# Reading a nanobody interface, replacement by replacement

A helical glutamate stands out in this site on phosphoribosylformylglycinamidine synthase 2 protein from Alphaproteobacteria: the starting nanobody meets it with a salt bridge, a hydrogen bond and an aromatic ring at once.

Target sequence: MHMMRIITLLTLFFLIFPNQTFAQINIEKGKVVYFFKNECKDIEGAMKKYEKLFEYQFKNQPKPQVSRCGRLNDGMMGCVVVTNSVEDYEANVAWQENDDQWNTLIREGWRVCEVDDFGFQLDILRLE

Starting nanobody (VHH): EVQLVESGGGVVQPGGSLRLSCAASGFTIKFFNLYWYRQAAGIERELIASIDVDGITKYADSVKGRFTISRDNSENTMYLQMNSLRAEDTGLYYCVKPSFFRALDNSDGLVWGQGTLVTVSS

Backbone model:
Amino acid sequence: MHMMRIITLLTLFFLIFPNQTFAQINIEKGKVVYFFKNECKDIEGAMKKYEKLFEYQFKNQPKPQVSRCGRLNDGMMGCVVVTNSVEDYEANVAWQENDDQWNTLIREGWRVCEVDDFGFQLDILRLE
Amino acid sequence: EVQLVESGGGVVQPGGSLRLSCAASGFTIKFFNLYWYRQAAGIERELIASIDVDGITKYADSVKGRFTISRDNSENTMYLQMNSLRAEDTGLYYCVKPSFFRALDNSDGLVWGQGTLVTVSS
């Protein structure tokens, strides 16, 4: 009888102290960041297309890569790509230039912004 | 290995015609805008023709109406038909492709062929 009451109180104790987790922001040194920006009249539409592209890349690219897009404060669209090394990025680009599905998906996004393969500004940041 | 190999250059009289070919390997051309550049002695390289992935073409004023760029995606080859050739068309002709994500060596983001020489002389 006393042991069952103790177990019940311990279970209730875990229910009234919810897990509080702090959001962890992790910026790892040694990564290479590639920042693309372009004009785009329909950033939301383009980001929806790029989400499908990024899912396909994650499943199929030869090297690890993370990609995300968003809005810049000047009204342009920006995309961030992160790899472990320049060599990984170059291997992924070589694959991209020869993959039919990748090229189908990227062009769906480009059409929304009315850009071509020269319509981007690129900056490269090595995290030291 | 990405390569662009031009061919079809040669010596021709004024008013003559030549057809240049650009055979691509290591990538499929169907996904890329493609370009012809030329370089005459003592002059910087000049963009003379472009063709986009949808087949839309653009030309420099110096060649418009005389030159026609085309692509054959099934043969992975681009062409430049050059008609009504003039002495000022003499030069080294390059086919060029972009790299979408650009080389990380701060290049101009272009992959160049070795060029084919066109000489227009009487």

All structures and binding effects here are computed, and none has been tested by experiment. Numbering runs sequentially along each chain, without an antibody scheme. Each trial makes several replacements in the baseline, the best binder so far, so explanations about any single residue are inferences.

## Trial 1: p.Phe31Tyr + p.Pro98Asp + p.Leu104Ser

In the binder's CDR1 loop, Phe31 rests against target Asp99, Asp100 and Asn103. In CDR3, Pro98 meets target Asp117 and Phe118, and Leu104 meets target Val86 and Ile124. What do more polar residues do?

Prediction: The effect is negative. Tyr31 hydrogen-bonds to target Asp100, but Asp98 puts a like charge beside target Asp117, and Ser104 trades hydrophobic contacts for a backbone hydrogen bond. Repulsion and lost packing probably outweigh the gains.

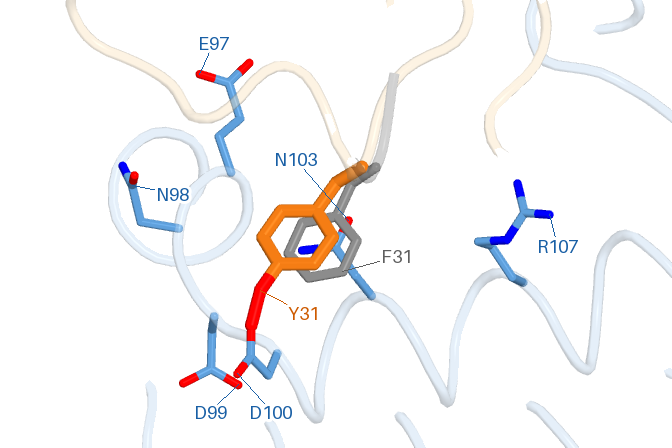
Replacement p.Phe31Tyr near target Asp99, Asp100 and Asn103, with the old side chain gray, the new orange and target residues blue. Dashes in these pictures mark polar contacts in a single prediction; only those that persist from model to model count as bonds in the text.

## Trial 2: p.Lys30His + p.Ser99His + p.Phe101Met

Binder Lys30 forms a salt bridge with target Asp100, Ser99 hydrogen-bonds to target Glu97, and Phe101 lies among target Phe36, Tyr89, Val93, Gln96 and Trp102. How do two histidines and a methionine compare?

Prediction: Their effect is negative. The binder cannot be placed reliably, so contacts offer no explanation.

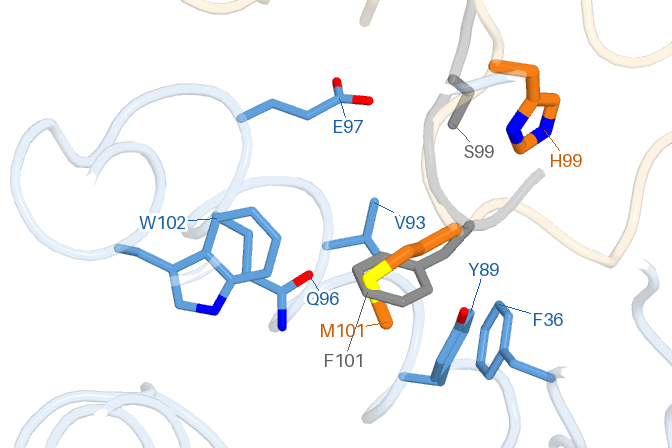
Replacements p.Phe101Met + p.Ser99His with target Phe36, Tyr89, Glu97 and Trp102.

## Trial 3: p.Phe100Ile + p.Ala103Leu + p.Leu104Val

Binder Phe100 touches target Trp102, Trp110, Asp117 and Phe120. Ala103 has no steady partner, while Leu104 meets target Val86 and Ile124. What follows from redistributing bulk along CDR3?

Prediction: The effect is positive, and this becomes the baseline. Leu103 reaches target Tyr34, Tyr89 and Ile124. Covering that hydrophobic patch plausibly more than compensates as Ile100 loses target Trp102 and Val104 merely grazes target Glu90.

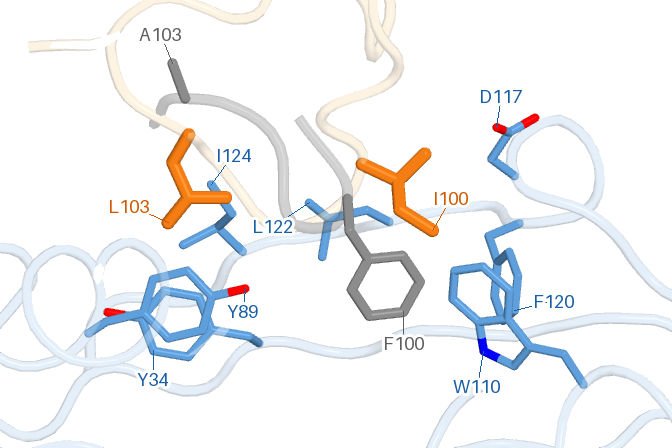
Replacements p.Phe100Ile + p.Ala103Leu with target Tyr34, Tyr89, Trp110 and Phe120.

## Trial 4: p.Pro98Tyr + p.Ile100Gly

Binder Pro98 now contacts target Asp117, and Ile100 contacts target Trp110, Asp117 and Phe120. What if one gains an aromatic ring and the other loses its side chain?

Prediction: The pair has a positive effect and is carried forward. Tyr98 lies against target Asp117 and Phe118, while Gly100 makes little contact. Binder Phe27 also reaches target Glu97. Glycine may give CDR3 the freedom to settle more favorably.

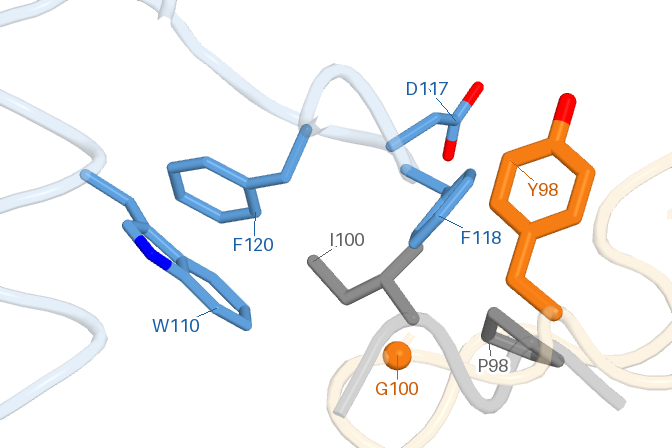
Replacements p.Ile100Gly + p.Pro98Tyr with target Trp110, Asp117, Phe118 and Phe120.

## Trial 5: p.Lys30Arg + p.Lys97Ser + p.Leu103Ile

Binder Lys30 and Lys97 form salt bridges with target Asp100 and Glu97, respectively. Leu103 covers target Tyr34, Tyr89, Leu122 and Ile124. How does this combination fare?

Prediction: The effect is strongly negative. Arg30 keeps its bridge and Ile103 most of its packing, but Ser97 loses target Glu97, and CDR1 loses backbone hydrogen bonds. Removing the lysine's charge is a likely cost, despite a new bridge from binder Arg102 to target Glu90.

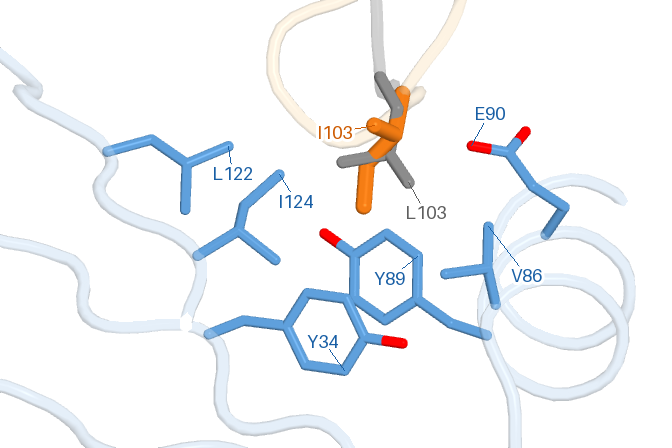
Replacement p.Leu103Ile with target Tyr34, Tyr89, Leu122 and Ile124.

## Trial 6: p.Phe31Tyr + p.Tyr98Pro + p.Val104Leu

Binder Phe31 touches target Asn98, Asp99, Asp100 and Asn103; Tyr98 touches target Asp117 and Phe118; Val104 lacks a steady partner. What comes of adding a hydroxyl and restoring two starting residues?

Prediction: A positive effect makes this the baseline. Tyr31 retains the ring contacts and hydrogen-bonds to both the side chain and backbone of target Asp100. Binder Pro98 and Leu104 make little or no contact, so tyrosine is the likeliest contributor. Its companions in trial 1 may have masked a benefit.

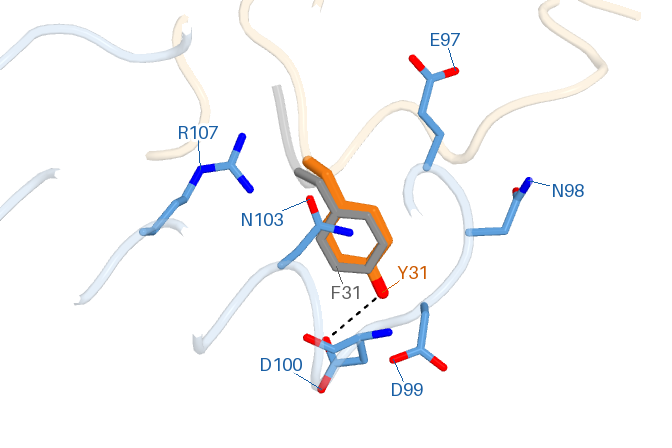
Replacement p.Phe31Tyr with target Asn98, Asp100, Asn103 and Arg107.

## Trial 7: p.Phe27Trp + p.Gly100Lys

Binder Phe27 leans on target Glu97, and Gly100 brushes target Phe118 and Phe120. What happens when both grow?

Prediction: The effect is strongly negative. Lys100 hydrogen-bonds to the backbone of target Phe120, but Trp27 leaves target Glu97, and binder Gly26 and Thr28 lose hydrogen bonds. Extra bulk at either position may unseat CDR1.

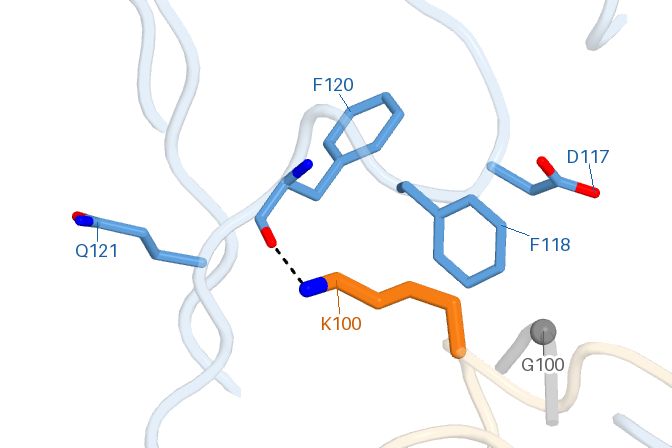
Replacement p.Gly100Lys with target Asp117, Phe118 and Phe120.

## Trial 8: p.Phe32Trp + p.Val53Tyr + p.Leu103Val

Binder Phe32 contacts target Glu97 and Phe118, while Val53 in CDR2 grazes target Arg107. Leu103 meets target Tyr34, Tyr89, Glu90 and Ile124. What results from enlarging two and shortening the third?

Prediction: A strongly negative effect results, although Tyr53 rests against target Arg107. Trp32 exchanges target Phe118 for Asp117, and Val103 no longer reaches target Tyr34. Losing these aromatic partners probably matters.

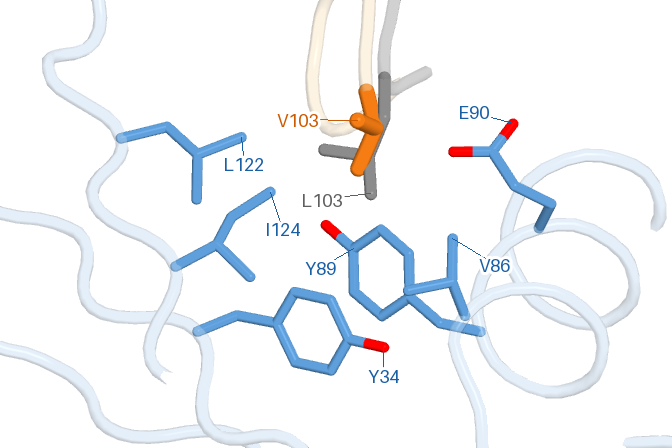
Replacement p.Leu103Val with target Tyr34, Tyr89, Glu90 and Ile124.

## Trial 9: p.Lys30Asn + p.Gly100Gln + p.Leu103Tyr

Binder Lys30 pairs with target Asp100, Gly100 makes only glancing contact, and Leu103 covers the patch around target Tyr34 and Tyr89. How do neutral polar side chains compare?

Prediction: Their effect is strongly negative. Asn30 loses the salt bridge, Gln100 only skims target Trp102, and Tyr103 gives up leucine's partners for target Leu122. The ring may fit the patch poorly, compounding the lost charge pair.

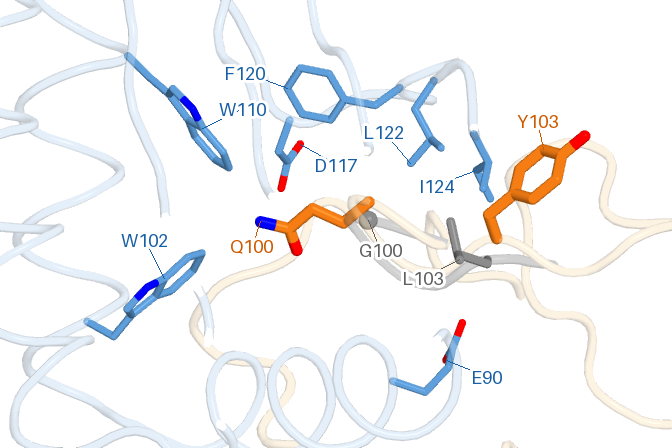
Replacements p.Leu103Tyr + p.Gly100Gln with target Trp102, Leu122 and Ile124.

## Trial 10: p.Ile56Asp + p.Gly100Phe + p.Asp105Gly

Binder Ile56 in CDR2 and Asp105 in CDR3 have no steady target partners, and Gly100 lightly touches target Phe118 and Phe120. What happens when phenylalanine returns in this company?

Prediction: The effect is strongly negative. Binder Phe100, Asn33 and Tyr35 engage target Asp117, while binder residues 26 to 28 lose contacts. The ring may change how the loops sit, though Asp56 and Gly105, still without partners, could act indirectly.

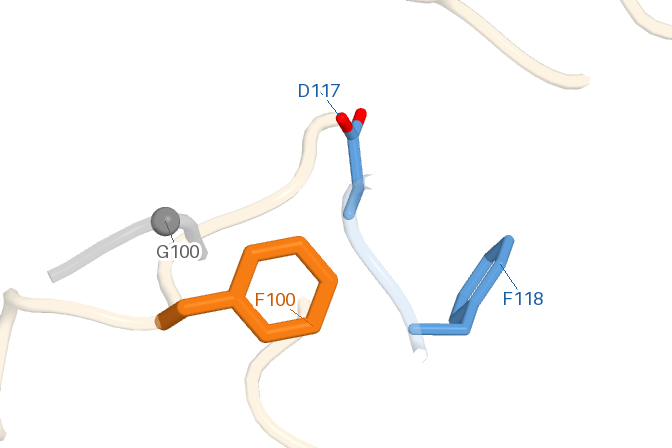
Replacement p.Gly100Phe with target Asp117 and Phe118.

## Trial 11: p.Tyr31Thr + p.Leu103Phe

Binder Tyr31 hydrogen-bonds twice to target Asp100, and Leu103 sits against target Tyr34, Tyr89, Glu90 and Ile124. What if CDR1 loses a ring and CDR3 gains one?

Prediction: The exchange has a strongly negative effect. Thr31 bonds to the backbone of target Glu97 but loses target Asp100. Phe103 touches only target Leu122 and Ile124, again suggesting that a ring cannot sit where leucine does.

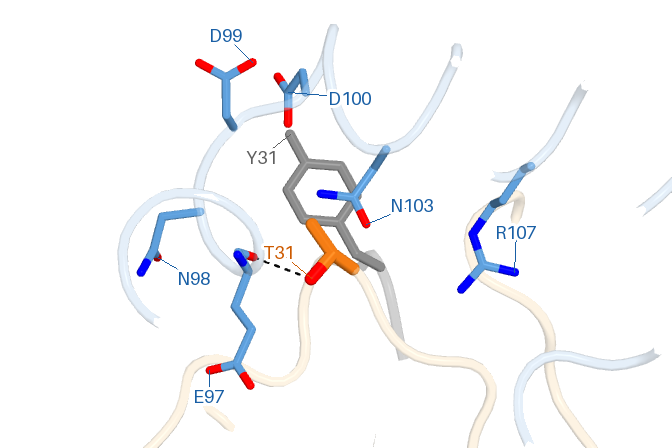
Replacement p.Tyr31Thr with target Glu97, Asp100 and Asn103.

## Trial 12: p.Thr28Ser + p.Tyr31Phe + p.Gly100Tyr

Binder Thr28 hydrogen-bonds to target Glu97 and Asn98, and Tyr31 to target Asp100, while Gly100 hardly makes contact. How do two small trims combine with one large addition?

Prediction: Together their effect is strongly negative. Ser28 preserves threonine's bonds, but Phe31 loses those to target Asp100. Tyr100 gains target Trp110, Asp117 and Phe120, yet binder Phe32 and Phe101 lose target Phe118. Both the missing hydroxyl and displaced packing may contribute.

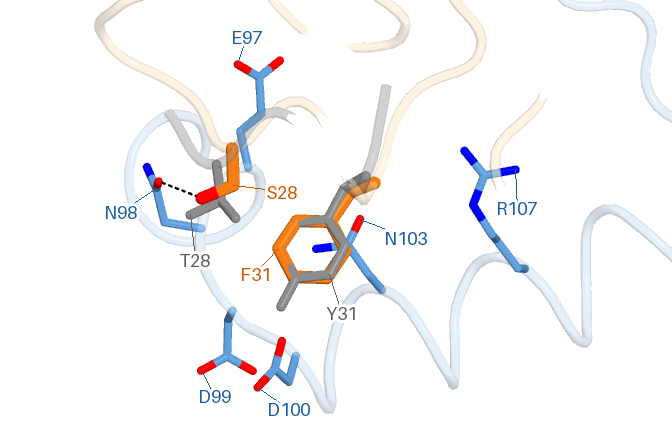
Replacements p.Tyr31Phe + p.Thr28Ser with target Glu97, Asn98 and Asp100.

## Trial 13: p.Gly26Ala + p.Phe27Ile + p.Tyr31Arg

The backbone of binder Gly26 bonds to target Asn98, Phe27 touches target Glu97, and Tyr31 bonds to target Asp100. How does a more cationic CDR1 fare on this acidic surface?

Prediction: The effect is strongly negative. Arg31 forms a salt bridge with target Asp100 and Ile27 retains target Glu97, but binder Ala26 and Thr28 lose their hydrogen bonds. The charge pair apparently cannot repay that loss.

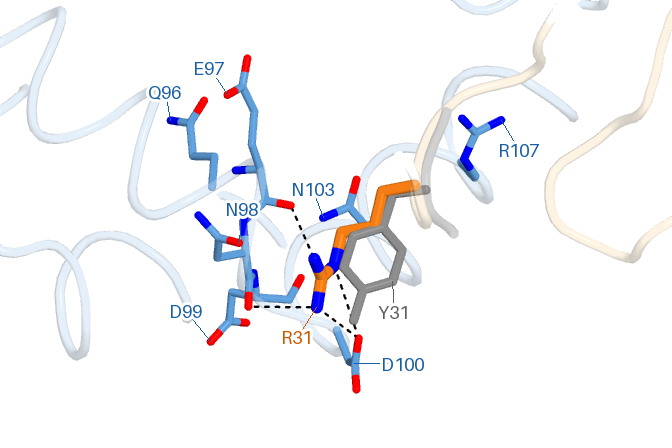
Replacement p.Tyr31Arg with target Glu97, Asn98 and Asp100.

## Trial 14: p.Gly26His + p.Lys30His + p.Tyr31Gln

Binder Gly26 bonds to target Asn98, while Lys30 and Tyr31 both hold target Asp100. What do other hydrogen-bonding residues achieve here?

Prediction: They have a strongly negative effect. His30 and Gln31 both hydrogen-bond to target Asp100, but the salt bridge and ring packing are gone, and His26 only brushes target Asn98. Hydrogen bonding alone seems insufficient.

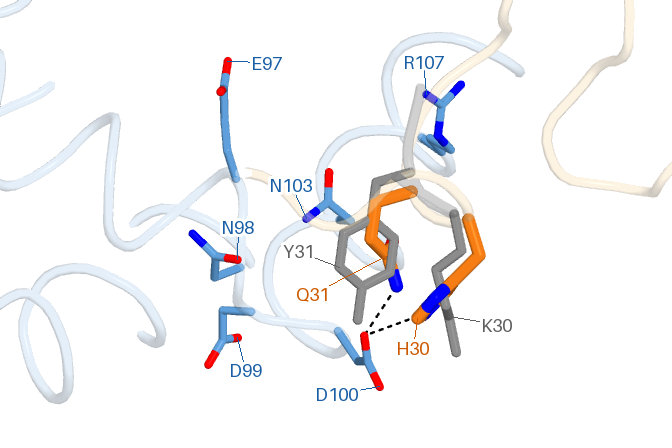
Replacements p.Tyr31Gln + p.Lys30His with target Asn98, Asp100 and Asn103.

## Trial 15: p.Phe32Tyr + p.Val53Ala

Binder Phe32 lies against target Glu97 and Phe118, and Val53 skims target Arg107. What follows from adding a hydroxyl to one and trimming the other?

Prediction: The effect is strongly negative. Tyr32 adds a hydrogen bond to target Glu97, and binder Asp54 pairs with target Arg107, but binder residues 26 to 28 lose contacts. Accommodating the new interactions may pull CDR1 out of register.

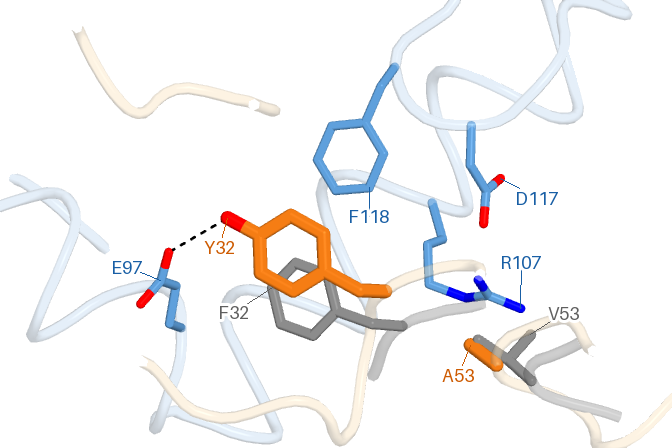
Replacements p.Phe32Tyr + p.Val53Ala with target Glu97, Arg107 and Phe118.

## Trial 16: p.Thr28Asn + p.Tyr31Asn + p.Gly100Phe

Binder Thr28 bonds to target Glu97 and Asn98, Tyr31 spans target Asn98 to Asp100, and Gly100 grazes target Phe118 and Phe120. How do two amides and a ring compare?

Prediction: Their effect is negative. Asn31 still bonds to target Asp100 but packs less, Asn28 loses threonine's hydrogen bonds, and Phe100 meets target Asp117. A looser CDR1 is the likely cost.

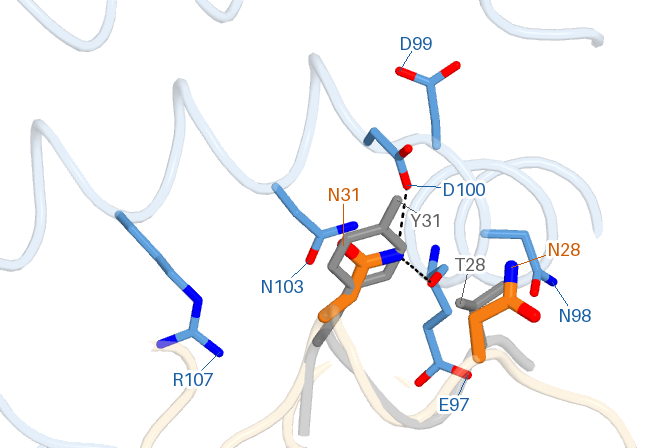
Replacements p.Tyr31Asn + p.Thr28Asn with target Glu97, Asn98 and Asp100.

## Trial 17: p.Thr28His + p.Tyr31Leu

Binder Thr28 bonds to target Glu97 and Asn98, while Tyr31 both packs against and bonds to target Asp100. What do histidine and leucine offer?

Prediction: The net effect is negative. His28 extends the contacts with target Asn98, but Leu31 has no hydroxyl for target Asp100, which may explain the decline. Binder Phe32 and Phe101 also lose target Phe118.

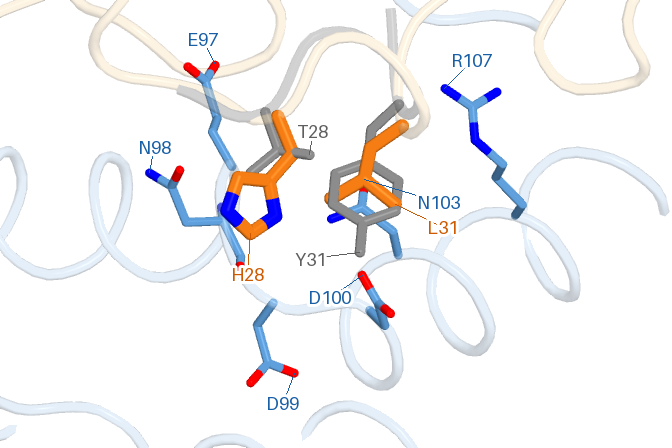
Replacements p.Tyr31Leu + p.Thr28His with target Asn98, Asp100 and Asn103.

## Trial 18: p.Phe32Leu + p.Gly100Glu + p.Arg102His

Binder Phe32 touches target Glu97 and Phe118, and Gly100 makes little contact. Arg102 lies against target Val93 and forms a salt bridge with target Glu97. What happens with a smaller residue 32 and a more acidic CDR3?

Prediction: The effect is strongly negative, and the binder shifts position. Glu100 meets target Phe36, Leu32 only grazes target Arg107, and His102 has no steady partner. Lost packing and a charge poorly suited to this acidic site are plausible causes.

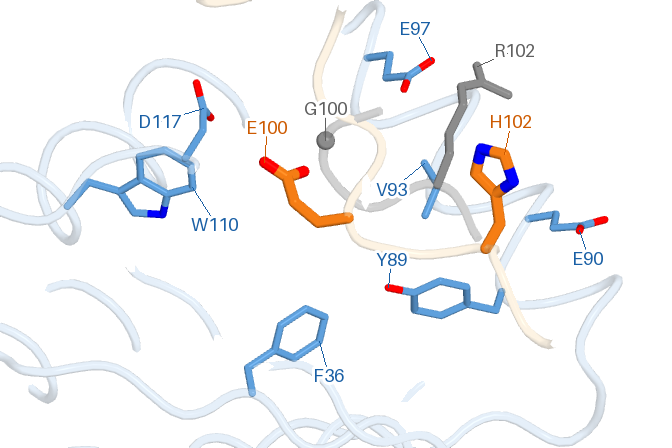
Replacements p.Arg102His + p.Gly100Glu with target Phe36, Val93 and Glu97.

## What the target wants from a binder

The best design is the baseline from trial 6, predicted to bind far better than the start. Its net replacements are p.Phe31Tyr + p.Phe100Gly + p.Ala103Leu.

Final sequence: EVQLVESGGGVVQPGGSLRLSCAASGFTIKYFNLYWYRQAAGIERELIASIDVDGITKYADSVKGRFTISRDNSENTMYLQMNSLRAEDTGLYYCVKPSGFRLLDNSDGLVWGQGTLVTVSS

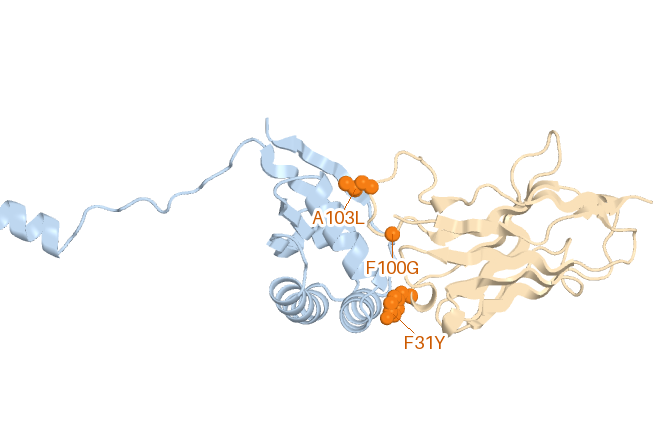
The whole final complex, with the target pale blue, the binder pale orange and side chains that differ from the start as orange spheres.

In CDR1, the predictions favor Gly26, Phe27 and Thr28 lying along target Glu97 and Asn98, with Phe32 spanning target Glu97 and Phe118. Target Asp100 is best met by a cation at binder position 30 and by Tyr31, which supplies both ring and hydroxyl.

In CDR3, they favor Lys97 and Arg102 paired with target Glu97, and glycine at position 100 beside Phe101, whose ring sits among target Phe36, Val93, Trp102, Ile106, Trp110, Phe118 and Phe120. Leucine at binder position 103 suits the patch of target Tyr34, Tyr89 and Ile124.

Although no replacement is tested alone, the predictions argue against acidic residues at binder positions 98 and 100, renewed bulk at 100, and rings or valine in place of Leu103. They also disfavor new contacts gained at the expense of CDR1's backbone hydrogen bonds.